# Side-chain swaps in a minibinder against a bacterial ribosomal protein N-acetylase

The surface covered by this 67-residue minibinder had two adjoining parts: an exposed strand edge near the target's N-terminus, and a helix face that ran from a hydrophobic patch to a neighbouring aspartate and arginine. The target was a bacterial acetyltransferase, a ribosomal protein N-acetylase. All structures and binding effects described here were computed, and none was measured.

Target sequence: MNLYGDKLFTRRLSLAKIQEENLPIVVEWSLSATACGPYLTPEKFNLEWMQAQIQSGVLWSDREKMFFVETKETGRPIGTAHYWKPHGGGNTITMAVKVALPEERGKGYGTEIQKFLIMHIFDRMNTIKAVEMYTDINNTAQQRCLSKLGFELMESLLYDDQQEKRTGHLYRLTADKYHSHPIYQFHYE

Starting binder: MKRYKVHVISPELAVELNLTAEEIEEDVEFSRRRARELGIRRRIEVYELDGTEPIKTYPIDPRRGRR

This is the structural model for those sequences.
Amino acid sequence: MNLYGDKLFTRRLSLAKIQEENLPIVVEWSLSATACGPYLTPEKFNLEWMQAQIQSGVLWSDREKMFFVETKETGRPIGTAHYWKPHGGGNTITMAVKVALPEERGKGYGTEIQKFLIMHIFDRMNTIKAVEMYTDINNTAQQRCLSKLGFELMESLLYDDQQEKRTGHLYRLTADKYHSHPIYQFHYE
Amino acid sequence: MKRYKVHVISPELAVELNLTAEEIEEDVEFSRRRARELGIRRRIEVYELDGTEPIKTYPIDPRRGRR
Repeated sequence: MNLYGDKLFTRRLSLAKIQEENLPIVVEWSLSATACGPYLTPEKFNLEWMQAQIQSGVLWSDREKMFFVETKETGRPIGTAHYWKPHGGGNTITMAVKVALPEERGKGYGTEIQKFLIMHIFDRMNTIKAVEMYTDINNTAQQRCLSKLGFELMESLLYDDQQEKRTGHLYRLTADKYHSHPIYQFHYE
Repeated sequence: MKRYKVHVISPELAVELNLTAEEIEEDVEFSRRRARELGIRRRIEVYELDGTEPIKTYPIDPRRGRR
């Protein structure tokens, strides 16, 4: 039984459960330094391996979900969003987001994806106490975005991004902060 | 078991689910609890999988009653 949403609709975007038909472009992005940008290491996905991950349900489980992101107006693929429980279980979620088309960056899509995925996680997964993200020390735009979203800097560290070490920051947003932070609060009107 | 297309609609985010009747009952109760906790008004719309109009709608109001 899966009580989590298969699709999320924000103002401009749809985030849908990743499907096999999405994999050719996702694999292409994973091999492209341009699509990954300077702050993400290319994943270098293997198509057959990714098909197996989808078929086995690993990418759509209580521990892990991967979304394909399109614009609502035209259905244009622009990236992926991914969350997982880093220890296979427990009360913390790690997120990663990619806006794979350089011409679609700087339009607030990354912020929109992150905000509404956070809302979905805390709203639908009441056992989750924190969401965490790693970001490269030079990715000042993402660091500013995470601050606006109420994340707190937890530590500066070397972290693994695919099989490469990066210098960066671990940011955390707690459930308590989520519930109190104005950016996530709605009332009538 | 028969499944339905279900939209959970809030001011800035909508979620589409594929649920059985039992799962719908669970999600409505869950949504009522979360709306009270988060202060978020929602609407749940239930459709046949291929339908374009809801066959049932649940208004979810965190204040219990409209103002």

In the starting model, the binder's second strand paired with the target's strand edge, Ala14 and Glu16 making backbone hydrogen bonds to target Phe9, Lys7 and Asp6. Binder Glu12 and Leu13 lay against target Phe116, while the binder's helix and third strand gathered around target Asp123 and Arg124. Each mutant was made from, and compared with, the best design so far, called the baseline.

## E16D and R63I

Binder Glu16 paired through its backbone with target Asp6 and Lys7 and rested against the lysine. Binder Arg63, in a loop, had no lasting contact. With aspartate and isoleucine in their places, computed binding went down sharply, and the binder could not be placed reliably. Aspartate's poor fit in strands may have disturbed the pairing, although the two swaps were not separated.

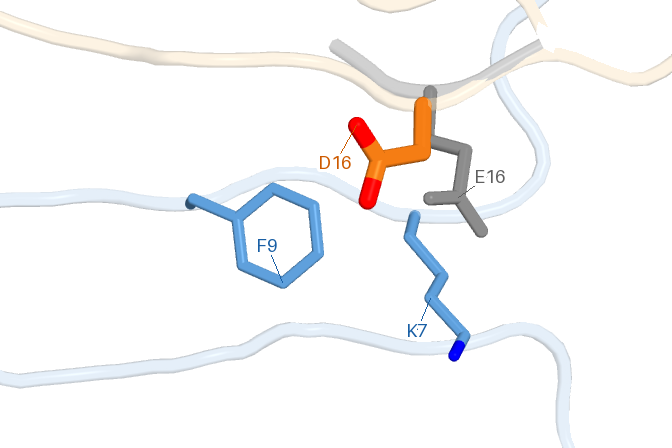
E16D laid onto the earlier design's pose near target Lys7 and Phe9, with the old side chain gray, the new one orange and target residues blue. Each close-up shows one of several predicted models, with close polar atoms joined by dashes; the discussion ignores those that don't recur across predictions.

## L13W and V15E

Both swaps were on the binder's pairing strand, where Leu13 touched target Phe116 and Val15 touched target Leu8. Together they were predicted to boost binding, and this mutant became the baseline.

Trp13 spread across target Leu8, Phe116, Met119, His120 and Asp123. Glu15 kept the Leu8 contact, hydrogen-bonded to the backbone of target Gly5 and formed a salt bridge with target Arg124, though it also came near the like-charged Asp123. Fuller coverage of the hydrophobic patch and the new charge pair could each have contributed.

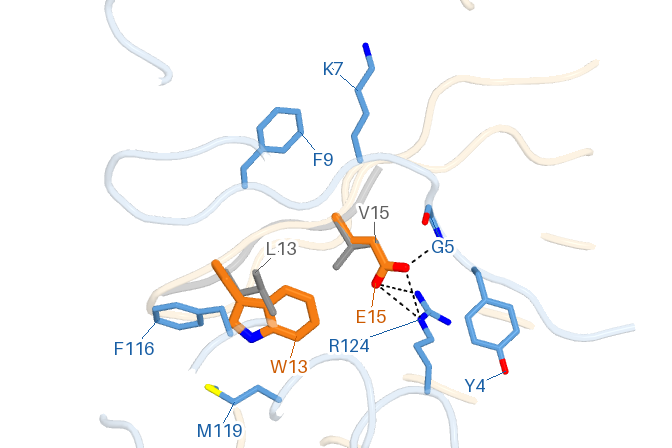
L13W and V15E with nearby target residues, including Gly5, Phe116, Met119 and Arg124.

## E16Q and L17H

In the new baseline, binder Glu16 had a salt bridge to target Lys7 as well as its backbone pairing, and binder Leu17 lay along target Leu3, Tyr4 and Gly5. The modelled interaction got much weaker with glutamine and histidine there. No dependable arrangement emerged, leaving the lost charge and the replacement of leucine by a more polar ring as possible causes.

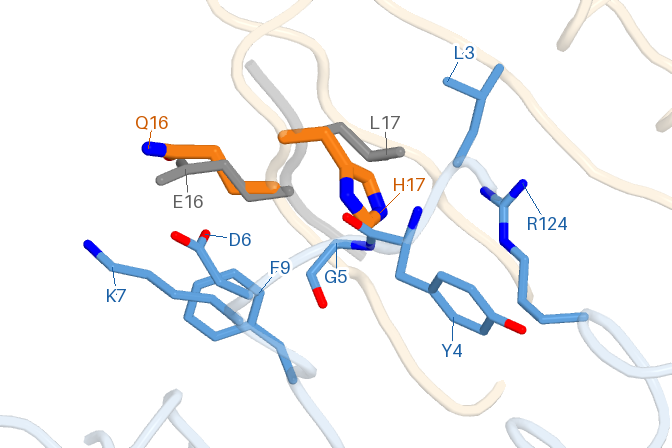
L17H and E16Q laid onto the earlier design's pose, beside target Leu3 through Lys7, Phe9 and Arg124.

## A14F and F30G

Binder Ala14 paired with and touched target Phe9, while Phe30, on the binder's helix, covered target Asp123 and Arg124. These swaps were expected to reduce affinity greatly. Phe14 made the same contacts as alanine had, but Gly30 no longer engaged the target. Removing the ring, and putting a flexible glycine into a helix, seemed the likelier source of the loss.

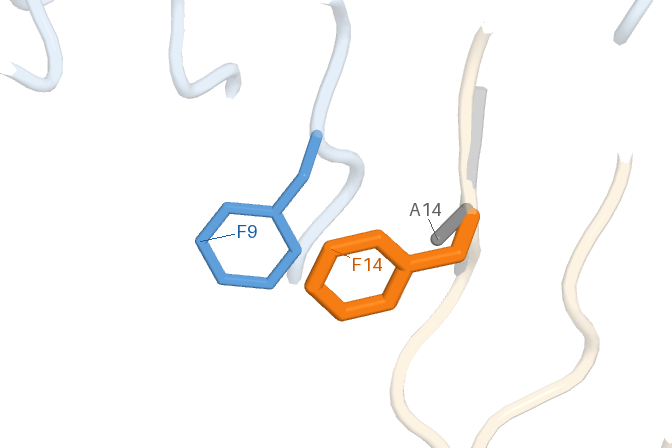
A14F beside target Phe9.

## E12I and R34D

From a binder loop, Glu12 formed a salt bridge with target Lys115 and leaned on Phe116 and Phe186. From the binder's helix, Arg34 hydrogen-bonded to the backbone of target Phe122 and Asp123. Computed binding fell steeply when both were replaced, and the binder's position became uncertain. Isoleucine could not keep the salt bridge, and aspartate probably put negative charge near target Asp123 where a hydrogen-bond donor had been.

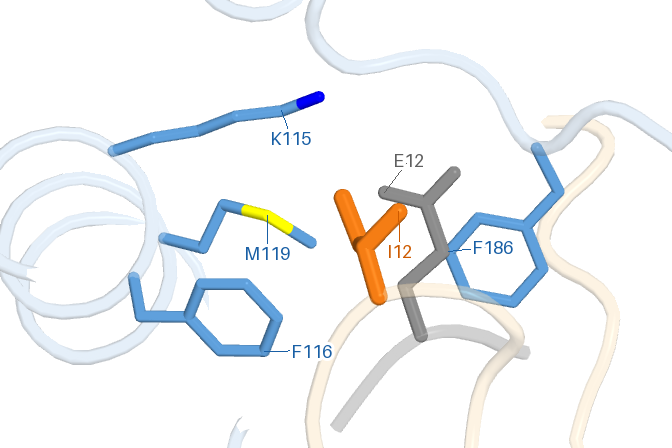
E12I with target Lys115, Phe116, Met119 and Phe186.

## E12D and D27E

This mutant shortened binder Glu12, the partner of target Lys115, and lengthened the binder's helical Asp27, which touched target Leu3 and paired with Arg124. Predicted binding was essentially unchanged, so the baseline stayed.

Asp12 traded its former contacts for a backbone hydrogen bond with target Arg11. Glu27 left Leu3 but kept the Arg124 salt bridge. The Lys115 bridge therefore looked dispensable in this setting, and either acid appeared to serve at position 27.

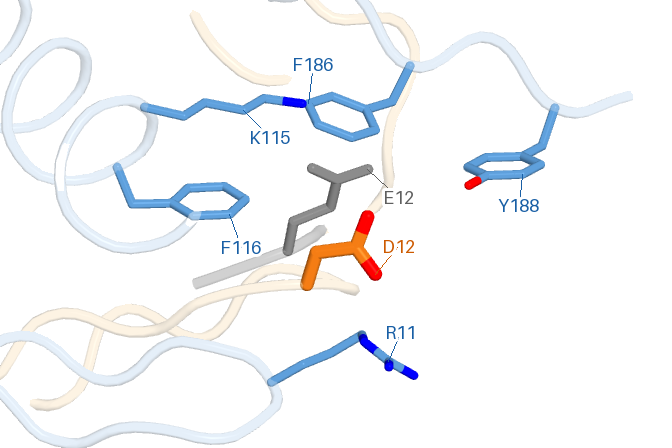
E12D with target Arg11, Lys115, Phe116, Phe186 and Tyr188.

## W13Y and A14E

Binder Trp13 spanned the patch from target Leu8 to Asp123, and its neighbour Ala14 paired with target Phe9. Tyrosine and glutamate at these positions were predicted to diminish binding. Tyr13 retained target Phe116 and Met119 and hydrogen-bonded to Asp123, but lost Leu8 and His120, while Glu14 preserved alanine's contacts. The smaller ring probably covered the patch less well, though a cost from the added charge could not be excluded.

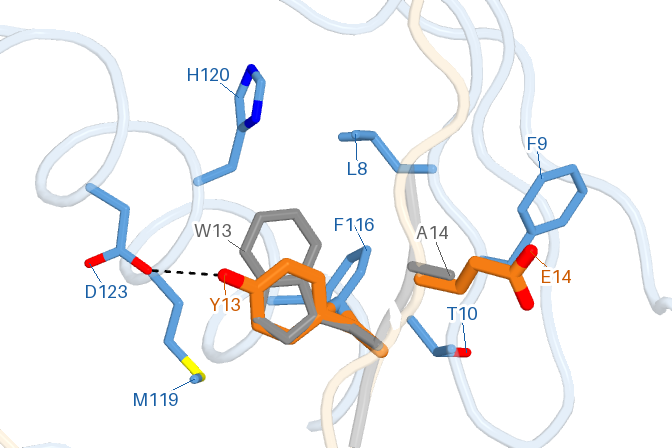
W13Y and A14E among target residues including Leu8, Phe9, Phe116, Met119, His120 and Asp123.

## E15V and R34L

Binder Glu15 linked target Gly5 and Arg124, and binder Arg34 held the backbone at the end of the target helix. With hydrophobic residues at both sites, the modelled interaction got weaker. Val15 only grazed target Lys7 and His120, and Leu34 scarcely reached Asp123. Binder Glu16 also lost its backbone bond to target Asp6. Neither new side chain could supply the old polar bonds, which plausibly accounted for the decline.

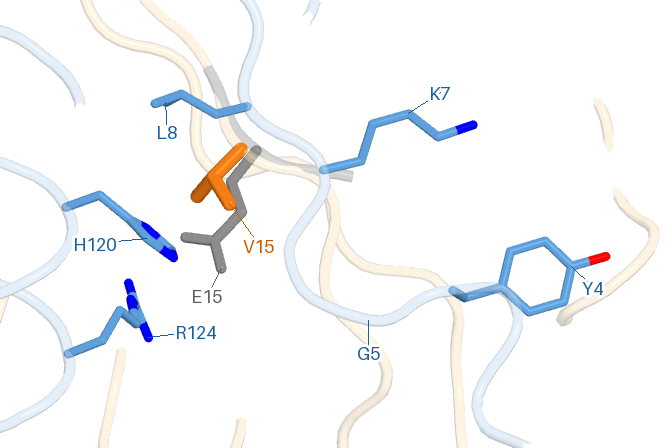
E15V with target Tyr4, Gly5, Lys7, Leu8, His120 and Arg124.

## F30M and R41K

Binder Phe30 sat over target Asp123 and Arg124, and Arg41, in a binder loop, rested on target Tyr188. Computed binding went down in this mutant. Met30 kept only the Asp123 contact, and Lys41 merely brushed target Glu189. A flat ring may suit the Arg124 surface better than a flexible chain, but the loss at Tyr188 could also have mattered.

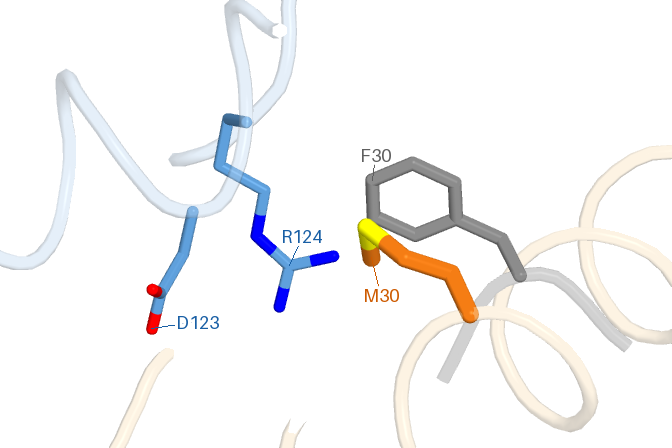
F30M beside target Asp123 and Arg124.

## D27Y and R41Y

Tyrosines replaced binder Asp27, which met target Leu3 and Arg124, and binder Arg41, which met target Tyr188. The pair was expected to reduce affinity substantially, and it gave no trustworthy bound structure. Exchanging the acid next to Arg124 for a bulky neutral ring was a reasonable suspect, though there were no contacts to confirm it.

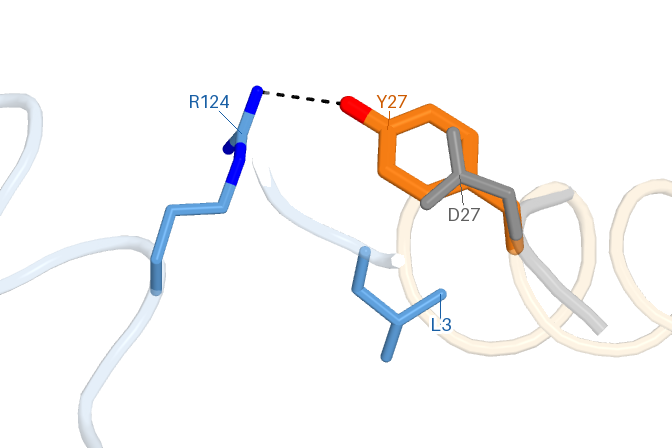
D27Y beside target Leu3 and Arg124.

## R41V and R42I

Binder Arg41 touched target Tyr188, and Arg42, on the binder's third strand, formed a salt bridge with target Asp123. Swapping them for branched hydrophobic residues made the modelled interaction far weaker. Neither Val41 nor Ile42 kept a consistent hold on the target. Binder Arg34 picked up a salt bridge to Asp123 and a hydrogen bond to target Tyr178, apparently too little to make up for the missing arginines.

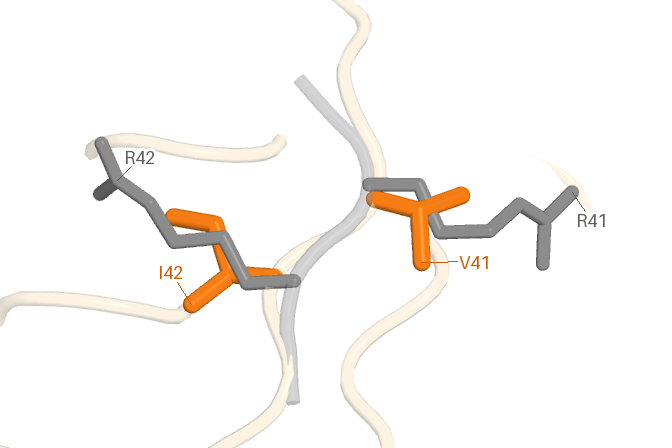
R41V and R42I, with the old binder laid onto the new pose and no target residue near enough to be drawn.

## E15H and R42N

Binder Glu15 and Arg42 supplied opposite charges to target Arg124 and Asp123, respectively, and Glu15 also touched target Gly5 and Leu8. Histidine and asparagine were predicted to diminish binding severely. The binder found no well-defined placement, perhaps because both salt bridges had been removed at once.

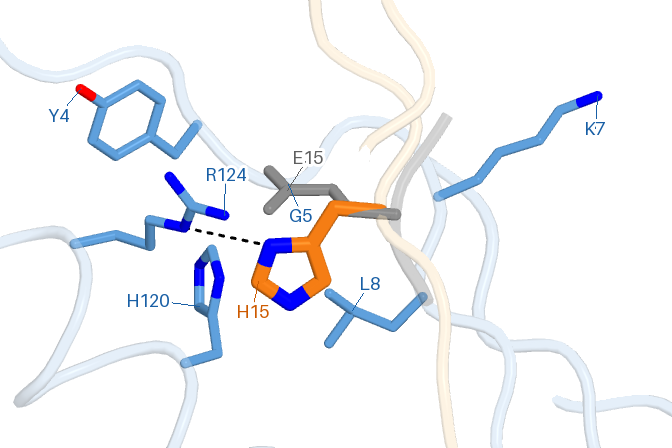
E15H with target Tyr4, Gly5, Lys7, Leu8, His120 and Arg124.

## S10F and F30Y

Ser10, on the binder's first strand, had no regular contact with the target, whereas binder Phe30 already lay on target Asp123 and Arg124. Computed binding went up markedly, and both swaps were carried into the baseline.

Phe10 now rested against target Asp123. Tyr30 stayed on Arg124 and added hydrogen bonds to the backbone of both target residues. The gain could have come from the extra packing, the hydroxyl's bonds at the end of the target helix, or both.

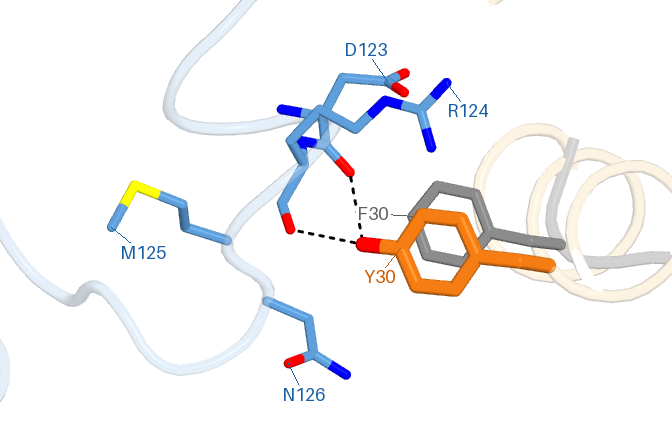
F30Y with target Asp123, Arg124, Met125 and Asn126.

## F10N and L38I

Binder Phe10 and the binder's helical Leu38 both pressed against target Asp123. Changing them to asparagine and isoleucine was expected to reduce affinity by a wide margin. Neither new residue maintained contact, and binder Tyr30 lost its bond to the backbone of target Arg124. This suggested that nonpolar packing around Asp123 mattered, without showing which position mattered more.

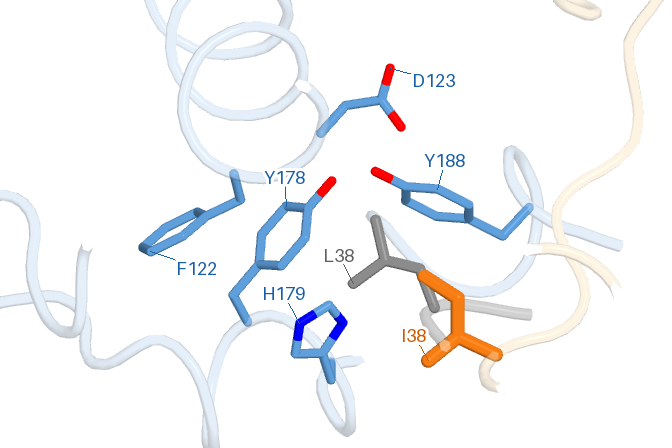
L38I with target Phe122, Asp123, Tyr178, His179 and Tyr188.

## L17Y and D27Q

Binder Leu17 lined the target's N-terminal loop from Leu3 to Gly5, and binder Asp27 touched Leu3 and formed a salt bridge with target Arg124. The modelled interaction weakened with these swaps. Tyr17 kept leucine's contacts and added hydrogen bonds to target Arg124 and the Leu3 backbone, while Gln27 held Arg124 by a hydrogen bond alone. The added bonds seemingly did not repay the lost charge pair, although tyrosine's bulk may have had its own cost.

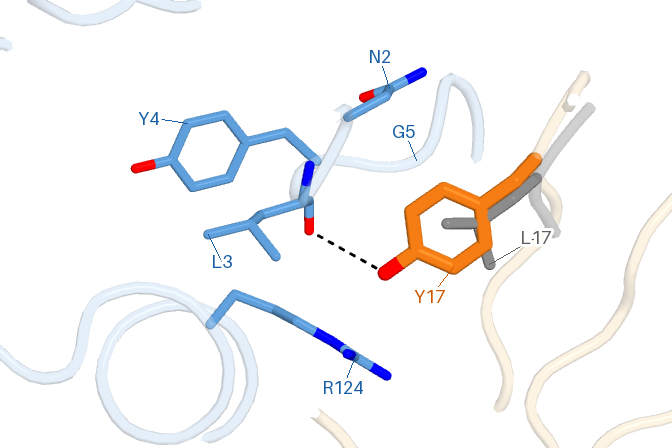
L17Y with target Asn2, Leu3, Tyr4, Gly5 and Arg124.

## E16Q and Y30F

Binder Glu16 paired with the target strand and bridged to Lys7, close to the like-charged Asp6. Binder Tyr30 bonded to the backbone of target Asp123 and Arg124. Removing the charge from one and the hydroxyl from the other left computed binding about level, and the baseline was kept.

Gln16 preserved the backbone pairing and touched target Lys7 and Phe9, while Phe30 still lay on Arg124. Unless the swaps offset each other, neither the charge nor the hydroxyl was essential. By inference, that pointed toward Phe10 in the gain from S10F and F30Y, and toward His17 in the loss from E16Q and L17H.

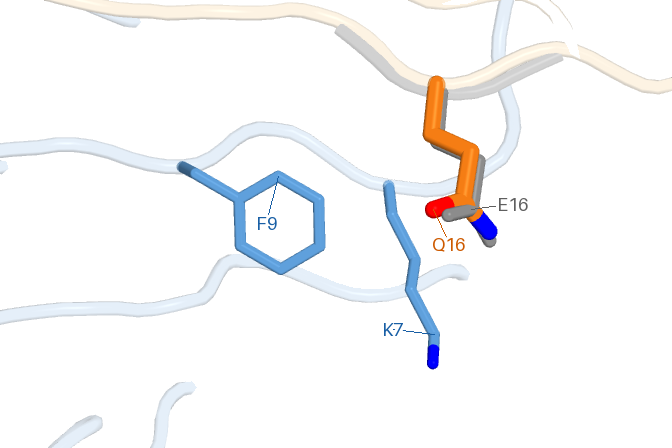
E16Q beside target Lys7 and Phe9.

## The resulting design and the target's preferences

The best design overall carried S10F, L13W, V15E and F30Y. It was predicted to bind far more strongly than the start, with a confidently modelled interface.

Final binder: MKRYKVHVIFPEWAEELNLTAEEIEEDVEYSRRRARELGIRRRIEVYELDGTEPIKTYPIDPRRGRR

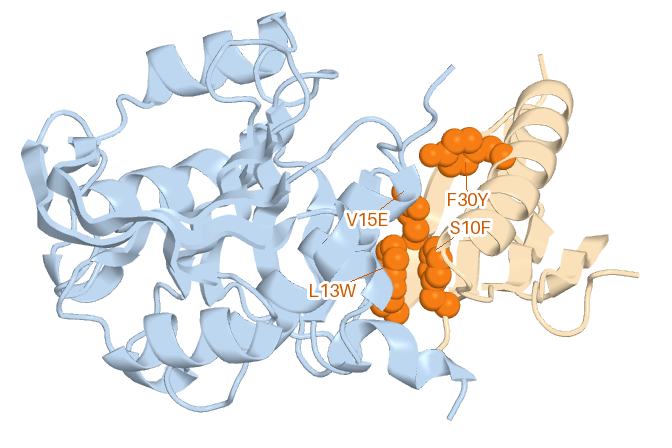
The whole final complex, with the target pale blue, the binder pale orange and the side chains that differ from the start as orange spheres.

Because the swaps came in pairs, preferences at single positions remained inferences. The predictions favored a binder strand paired with the target's edge through the backbone at positions 14 and 16, with tryptophan at 13 over target Phe116, Met119 and His120, and leucine at 17 against the target's N-terminal loop. They also favored surrounding target Asp123 and Arg124 with complementary charge and packing. On the binder, that meant acids at 15 and 27 for Arg124, arginine at 42 for Asp123, and arginine at 34 for the nearby target backbone, together with phenylalanine at 10, leucine at 38, and either tyrosine or phenylalanine at 30.

The models tolerated aspartate at binder position 12, glutamate at 27 and, in one pairing, glutamine at 16. They disfavored mutants that removed the charged partners of target Asp123 and Arg124, replaced binder Arg34 or Arg41, shrank or removed the rings at 10, 13 or 30, or put aspartate at 16 or histidine at 17 in the pairing strand.